Side-chain changes in a nanobody designed against a reactive intermediate/imine deaminase

The target was a reactive intermediate/imine deaminase from Actinomycetes: MSDVVRTQFADGRTRPYSASAAAGGTIFLCGQVPTRADGTTPADIAGQVRQAFDNLEAVLAEAGSTLSHLLKLTVYLADLDEFDAYNAAYLARLEGHPLPPRTTVQVAGFRGDKRIEIDAVAASTT

The starting binder was a 114-residue nanobody: QVQLQESGGGLVQAGGSLRLSCAASGSSFKFDSMGWYRQAPGKQREFVAISRGSILTTAGSVKGRFTISRDNAKNTVYLQMNSLEPEDTAVYYCNVKIGGVRYWGQGTQVTVSA

Predicted structure:
């Protein structure tokens, strides 16, 4: 059996989930929401996209991966009417990185003022 | 047991630069990663930069301004911080992972005045 290697969040808070779990060179990340270090959330979808990807990049770095090693993204939006604004921010944020396979869908809702959540699978860099 | 010694913090005016150092000492060890995190008052500790082998990653909020590097012969990781802004004010923590175990330094204060 392959061992499962897990990472926890660097902030030391206990959560009912790991930040990532990996086996066989494949890393599964917990969903990334657009919460800043001070607990606030950017007001518009473009800001939320940037923040969610910043949070994803931090967890990837902890897990031994990068934004260039994404194998799959699943993106959940509060409202598909915001797709064009989300997509523009997504492309700007990933400038210089290979674009991964992506699924984008609308969900019935999020807690609080979130407009996006990002689910990711990545390859280990080593 | 691993001991981490940070240095290079201090007070600097906005637009200025600082170079943080973190030296790891103790028994012989192979690093999974070496990096920097920061915590400002009222905020959770957040990722700044990490070096994992030859792969370097910096947080989006400091990309283009901060650069991580390491000297493996000295077991030392550096954070070059340029174009500092008041929002960069925080305690900066060195972090290393060895065999999957995370070790933290004591922290060094960086204060950026307007």
């Amino acid at each position: 059996m392959s061992d499962v290697v897990r990472t926890q969040f660097a902030d030391g808070r206990t959560r009912p989930y790991s930040a990532s779990a990996a086996a066989g060179g494949t890393i599964f990340l917990c969903g990334q929401v657009p919460t800043r270090a001070d607990g606030t959330t950017p007001a518009d979808i473009a800001g939320q996209v940037r923040q969610a990807f910043d949070n994803l990049e931090a967890v990837l770095a902890e897990a031994g991966s990068t934004l260039s090693h994404l194998l799959k993204l699943t993106v959940y939006l509060a409202d598909l009417d915001e797709f064009d604004a989300y997509n523009a921010a997504y492309l700007a944020r990933l400038e210089g990185h290979p674009l991964p396979p992506r699924t984008t869908v609308q969900v019935a809702g999020f807690r609080g003022d979130k407009r996006i959540e990002i689910d990711a699978v990545a390859a280990s860099t080593t | 047991q691993v001991q981490l010694q940070e240095s290079g913090g201090g007070l600097v005016q906005a637009g200025g630069s600082l170079r943080l150092s973190c030296a790891a000492s103790g028994s012989s060890f192979k690093f999974d990663s070496m990096g920097w995190y920061r915590q400002a008052p009222g905020k959770q500790r957040e990722f700044v930069a990490i070096s994992r082998g030859s792969i370097l990653t910096t947080a989006g909020s400091v990309k283009g301004r901060f650069t991580i590097s390491r000297d493996n012969a000295k077991n030392t990781v550096y954070l070059q911080m340029n174009s500092l802004e008041p929002e960069d004010t925080a305690v900066y923590y060195c972090n290393v992972k060895i065999g999957g175990v995370r070790y933290w330094g004591q922290g060094t204060q960086v204060t950026v005045s307007a």

The site centered on a helical stretch of the target, E57 to A63, and a strand and loop running from V5 to R13, with the loops at A37, G64 and T125 around them. Residues were numbered sequentially along each chain, without an antibody numbering scheme. All structures and effects on binding were computed by structure prediction, and none was measured. Each trial was compared with the template, the best design up to that point.

Trial 1 combined R52K, I55D and T57R in the binder's CDR2 with R102E in CDR3. In that order, the old residues had touched target G64, T125, the E57 and A61 pair, and E62, the last through a salt bridge. The modelled interaction got much weaker, and no reliable pose emerged. Placing glutamate opposite E62 probably created repulsion, although any of the four changes could have contributed.

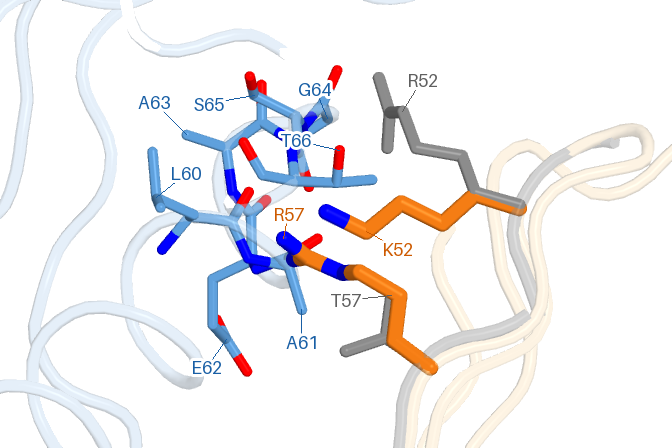
R52K and T57R overlaid on the template's pose near target A61 to G64, with old side chains gray, new ones orange and target residues blue. In every panel, a dashed line is a polar contact in that particular model; the text goes by what most predictions agree on, which may be fewer bonds.

Trial 2 made one change in CDR3, K97M, where the lysine had only grazed target T7 and E62. The result was a large predicted gain, and this became the template. Methionine rested against T7, while binder I50 reached E62 and binder R102 gained a hydrogen bond to the backbone of target Q8. Binder F47 lost touch with A61. An uncharged, flexible chain probably suited this spot better than a charge with no firm partner.

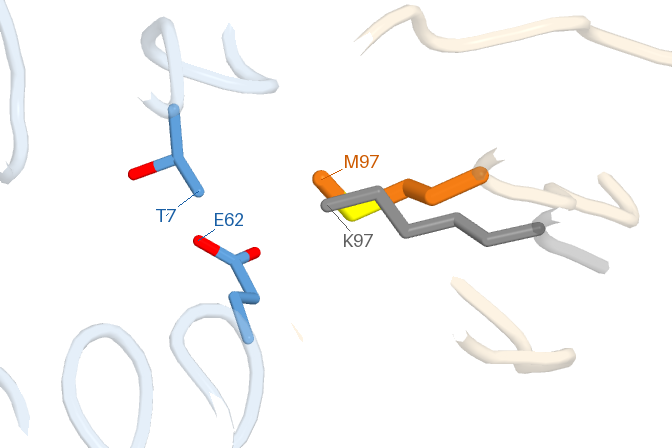
K97M beside target T7 and E62.

Trial 3 introduced R52W, T58A and R102K. Binder R52 had hydrogen-bonded to the backbone of target E62 and lain against A63 and G64, while T58 had no regular partner. R102 had engaged target Q8, A10 and E62. A large predicted loss followed, with no dependable pose. Tryptophan may have been too bulky, or lysine may have kept arginine's charge without matching its spread of hydrogen bonds.

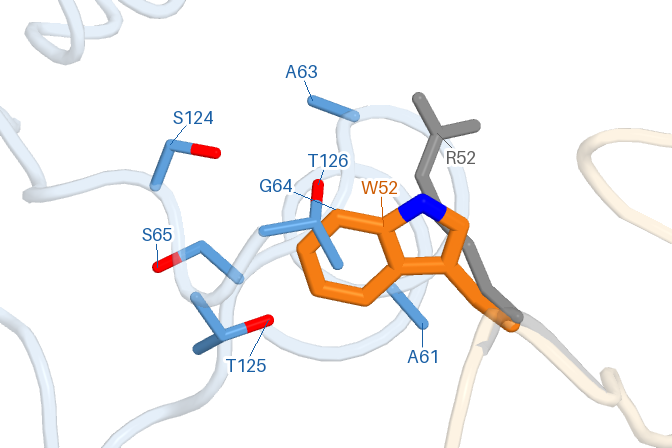
R52W overlaid on the template's pose near target A63, G64 and T125.

Trial 4 tried I50M, I55L and T57V in CDR2, plus M97L. Binder I50 had touched target A61 and E62, I55 had touched T66 and T125, T57 had touched E57 and A61, and M97 had touched T7. The modelled interaction weakened sharply, and the binder could not be placed with confidence. These conservative swaps together altered four packing residues, suggesting that shape mattered as well as hydrophobicity.

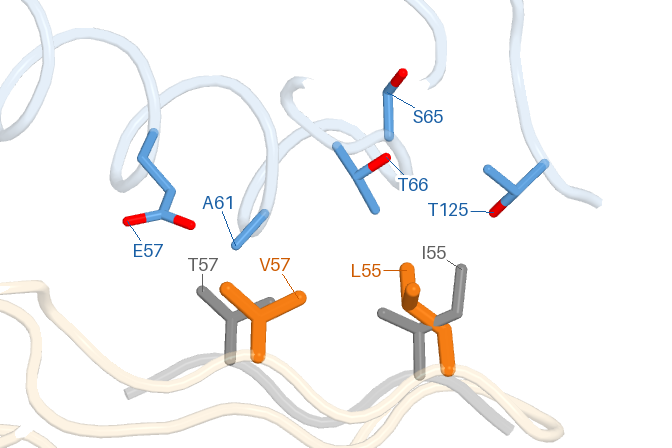
I55L and T57V near target E57, A61, T66 and T125.

Trial 5 brought together R52H, T58V and G99R. Only R52 had made steady contacts, along target E62 to G64. The modelled interaction got stronger, and all three changes entered the template. H52 lay against G64 without the old backbone hydrogen bond, V58 found no partner, and binder F47 regained A61. In CDR3, R99 formed a salt bridge with target D3, a plausible source of the gain, though this trial alone could not establish that.

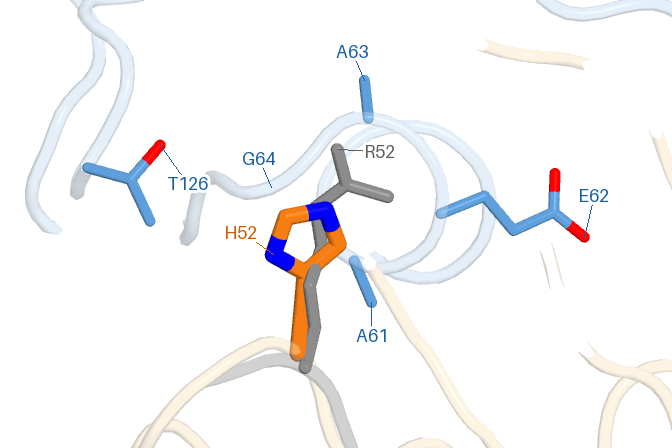
R52H beside target A61 to G64.

Trial 6 tested R102N alone. The arginine had hydrogen-bonded to the backbone of target Q8, rested on A10 and formed a salt bridge with E62. The predicted loss was large, and no convincing pose remained. Short, neutral asparagine presumably could neither span the target's loop and helix nor complement the charge on E62.

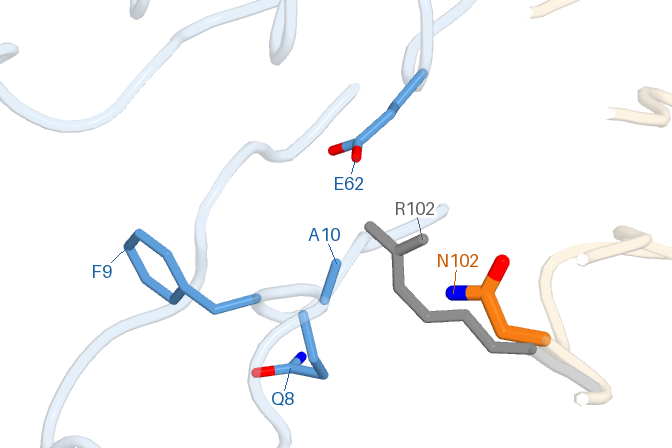
R102N overlaid on the template's pose near target Q8, A10 and E62.

Trial 7 combined H52R, G53K, M97L and R99K. Binder H52, M97 and R99 had contacted target G64, T7 and D3, respectively, and G53 had no steady contact. The modelled interaction became far weaker. R52 recovered its hydrogen bond to the E62 backbone and K53 reached target T126, but L97 merely brushed E62 and K99 lost the salt bridge. The new CDR2 contacts apparently did not make up for what CDR3 gave up.

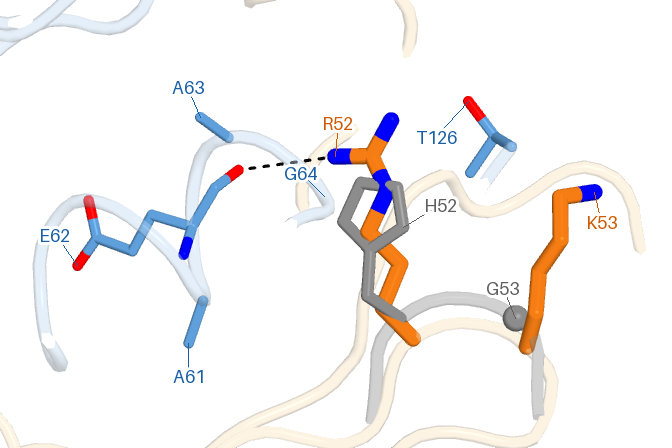
H52R and G53K near target E62, G64 and T126.

Trial 8 made the single reversion R99G, removing the arginine that had paired with target D3. This brought a predicted loss. Glycine made no lasting contact, which supported the inference that the salt bridge had contributed to the gain in trial 5.

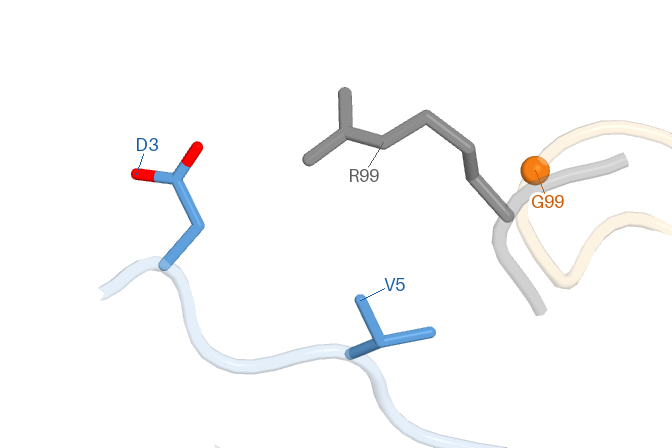
R99G near target D3 and V5.

In trial 9 the changes were T57N, G100N and R102Y. Binder T57 had sat against target E57 and A61, G100 had skimmed the V5 to T7 strand, and R102 had linked Q8, A10 and E62. The modelled interaction was much weaker, with no trustworthy pose. Tyrosine could not supply a salt bridge, a likely cause, although the two asparagines were not tested separately.

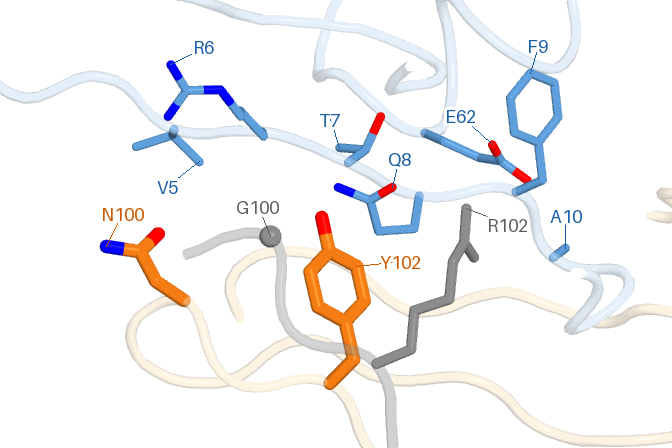
R102Y and G100N overlaid on the template's pose near target V5 to A10 and E62.

Trial 10 joined I50Y, H52V, G100R and R102H. Binder I50 and H52 had covered target A61, E62 and G64, G100 had lain lightly along the strand, and R102 had held its three partners. The outcome was a large predicted loss and an uncertain placement. Histidine, shorter and mostly neutral, was probably a poor partner for E62, and the added bulk at 50 and 100 may also have interfered.

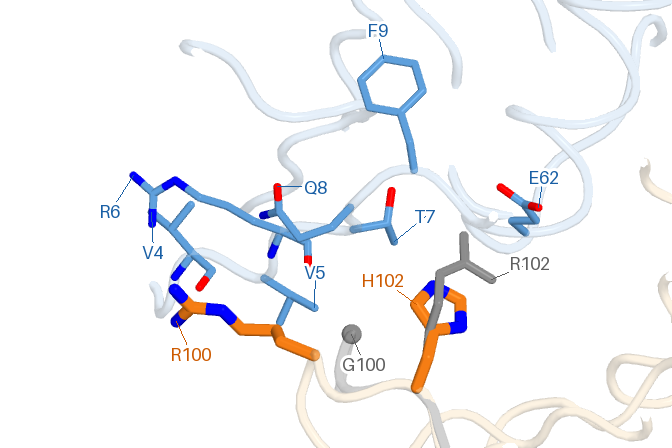
G100R and R102H overlaid on the template's pose near target V4 to F9 and E62.

Trial 11 used H52R, S54G, M97Y and R99K. Binder H52 had touched target G64, M97 had touched T7 and R99 had paired with D3, while S54 had no steady partner. The modelled interaction weakened greatly. R52 again bonded to the E62 backbone, but Y97 only grazed T7 and Q8, and neither G54 nor K99 held a contact. A rigid ring may have fitted beside the strand less well than methionine, compounding the lost salt bridge.

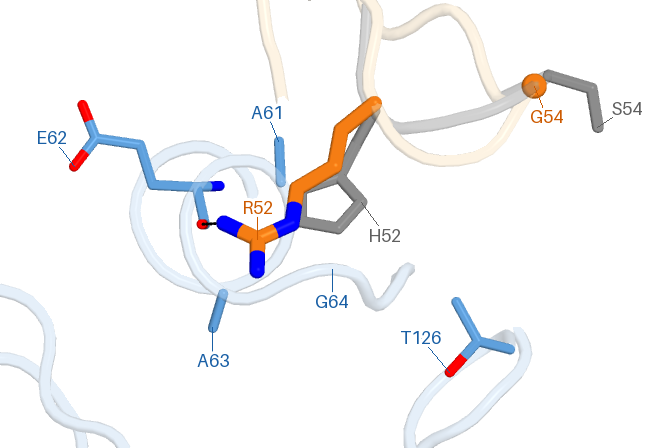
H52R and S54G near target E62, G64 and T126.

Trial 12 examined I50Y by itself, replacing the isoleucine that lay on target A61 and E62. A large predicted loss resulted. Tyrosine touched the same two residues, so the contacts did not explain the outcome. Its larger ring may have sat awkwardly on the helix.

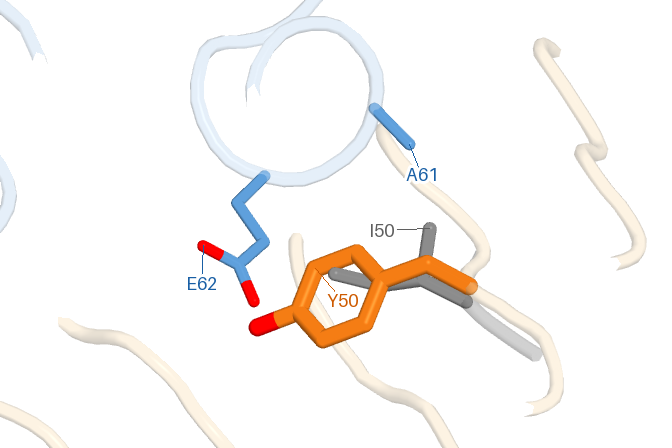
I50Y against target A61 and E62.

Trial 13 applied H52R, M97L and R99K, at binder positions that had contacted target G64, T7 and D3. The modelled interaction got weaker. R52 bonded to the E62 backbone, L97 leaned on E62, K99 only brushed V5, and binder I55 lost target T125. Giving up the D3 salt bridge probably contributed. Trial 7 had differed only by G53K and fared worse, suggesting that lysine at 53 carried its own cost.

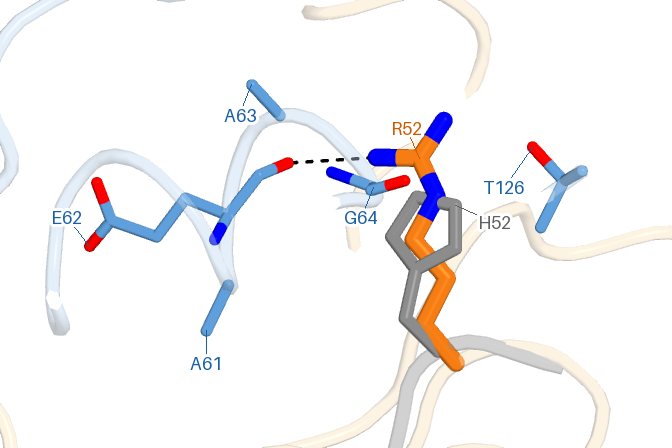
H52R near target A61 to G64 and T126.

Trial 14 made S28T, D32E and S33A in CDR1, with S54G in CDR2. None of the old residues had been in steady contact with the target. There was a predicted gain, and the variant became the template. The new residues made no steady contacts either, but binder H52 gained a hydrogen bond to the backbone of target E62 and a contact with A63, while binder F47 lost A61. The changes may have acted indirectly by adjusting the loops, and none could be credited individually.

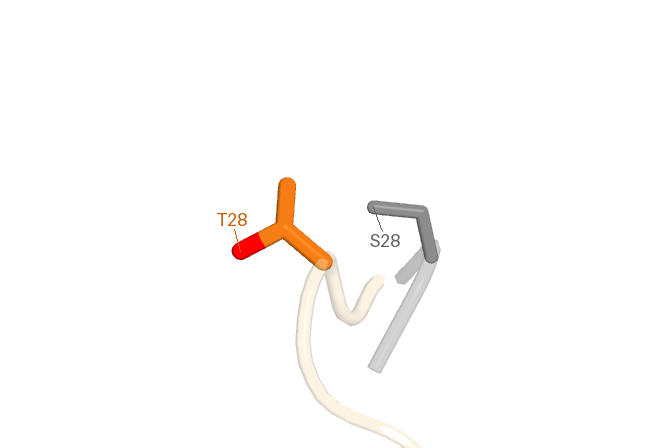
S28T, with no target residue close enough to be drawn.

Trial 15 combined G53N, I55V, G100S and R102N. The binder's two glycines had lightly touched target T126 and the V5 to T7 strand, respectively. I55 had rested on T66 and T125, and R102 on Q8, A10 and E62. The modelled interaction got far weaker, leaving no credible pose. R102N had done the same alone in trial 6, so it was probably enough to explain this result.

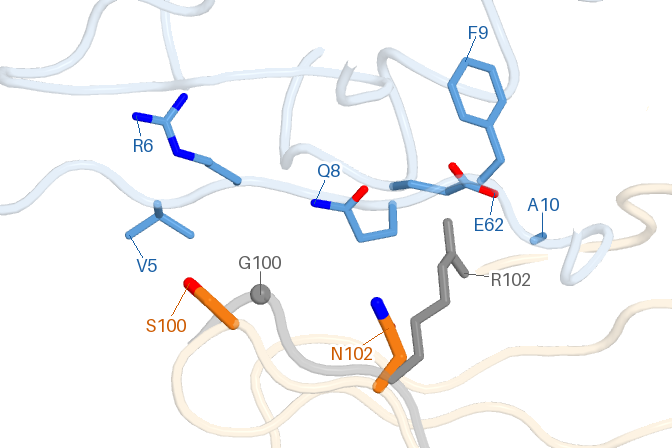
R102N and G100S overlaid on the template's pose near target V5, Q8, A10 and E62.

Trial 16 introduced H52F, G53E, T57I and R102G. Binder H52 had hydrogen-bonded to the backbones of target A61, E62 and G64. G53 had grazed T126, T57 had met the helix at E57 and A61, and R102 had kept its three partners. The predicted loss was large, with no settled pose. Phenylalanine and glycine offered no side-chain hydrogen bonds, so two polar anchors were probably lost at once.

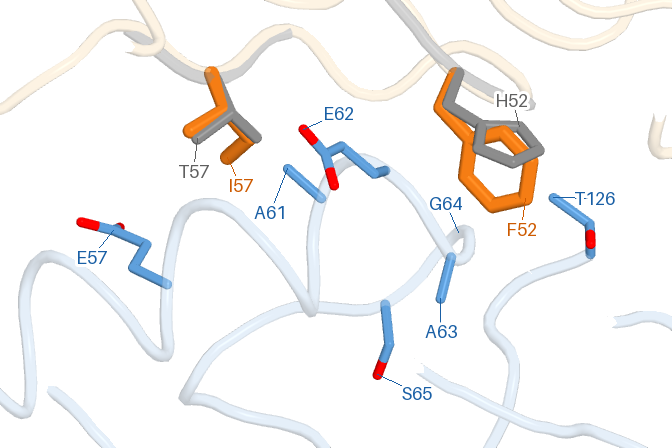
H52F and T57I overlaid on the template's pose near target E57 and A61 to G64.

The best design was the one from trial 14, carrying S28T, D32E, S33A, R52H, S54G, T58V, K97M and G99R. Its interface was confidently modelled, with a large predicted gain over the start.

Its sequence was: QVQLQESGGGLVQAGGSLRLSCAASGSTFKFEAMGWYRQAPGKQREFVAISHGGILTVAGSVKGRFTISRDNAKNTVYLQMNSLEPEDTAVYYCNVMIRGVRYWGQGTQVTVSA

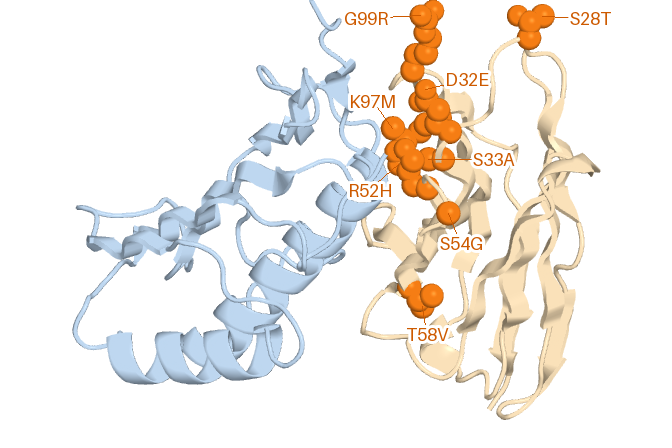
The final complex, with the target pale blue, the binder pale orange and side chains that differ from the start as orange spheres.

The predictions favored a binder organized around target E62 and the nearby Q8 to A10 loop. Arginine at binder position 102 joined the two, and every variant replacing it lost a reliable pose, although only asparagine was tested alone. The binder's framework added support: Y37 hydrogen-bonded to E62, Y37 and W104 touched A10, F47 lay on A58, and K43, Q44 and E46 met the target's A37 loop.

In CDR2, the predictions favored isoleucine at 50 against the helix and accommodated histidine at 52, bonding to the target backbone at the helix end. I55 and T57 supplied packing, but were never changed alone. In CDR3, methionine was preferred to lysine at 97 and arginine to glycine at 99, though their contacts with target T7 and D3 were not among the final model's firm ones. The changes to avoid, on these predictions, were replacing R102, putting tyrosine at 50, removing the arginine at 99 and, less directly shown, adding lysine at 53.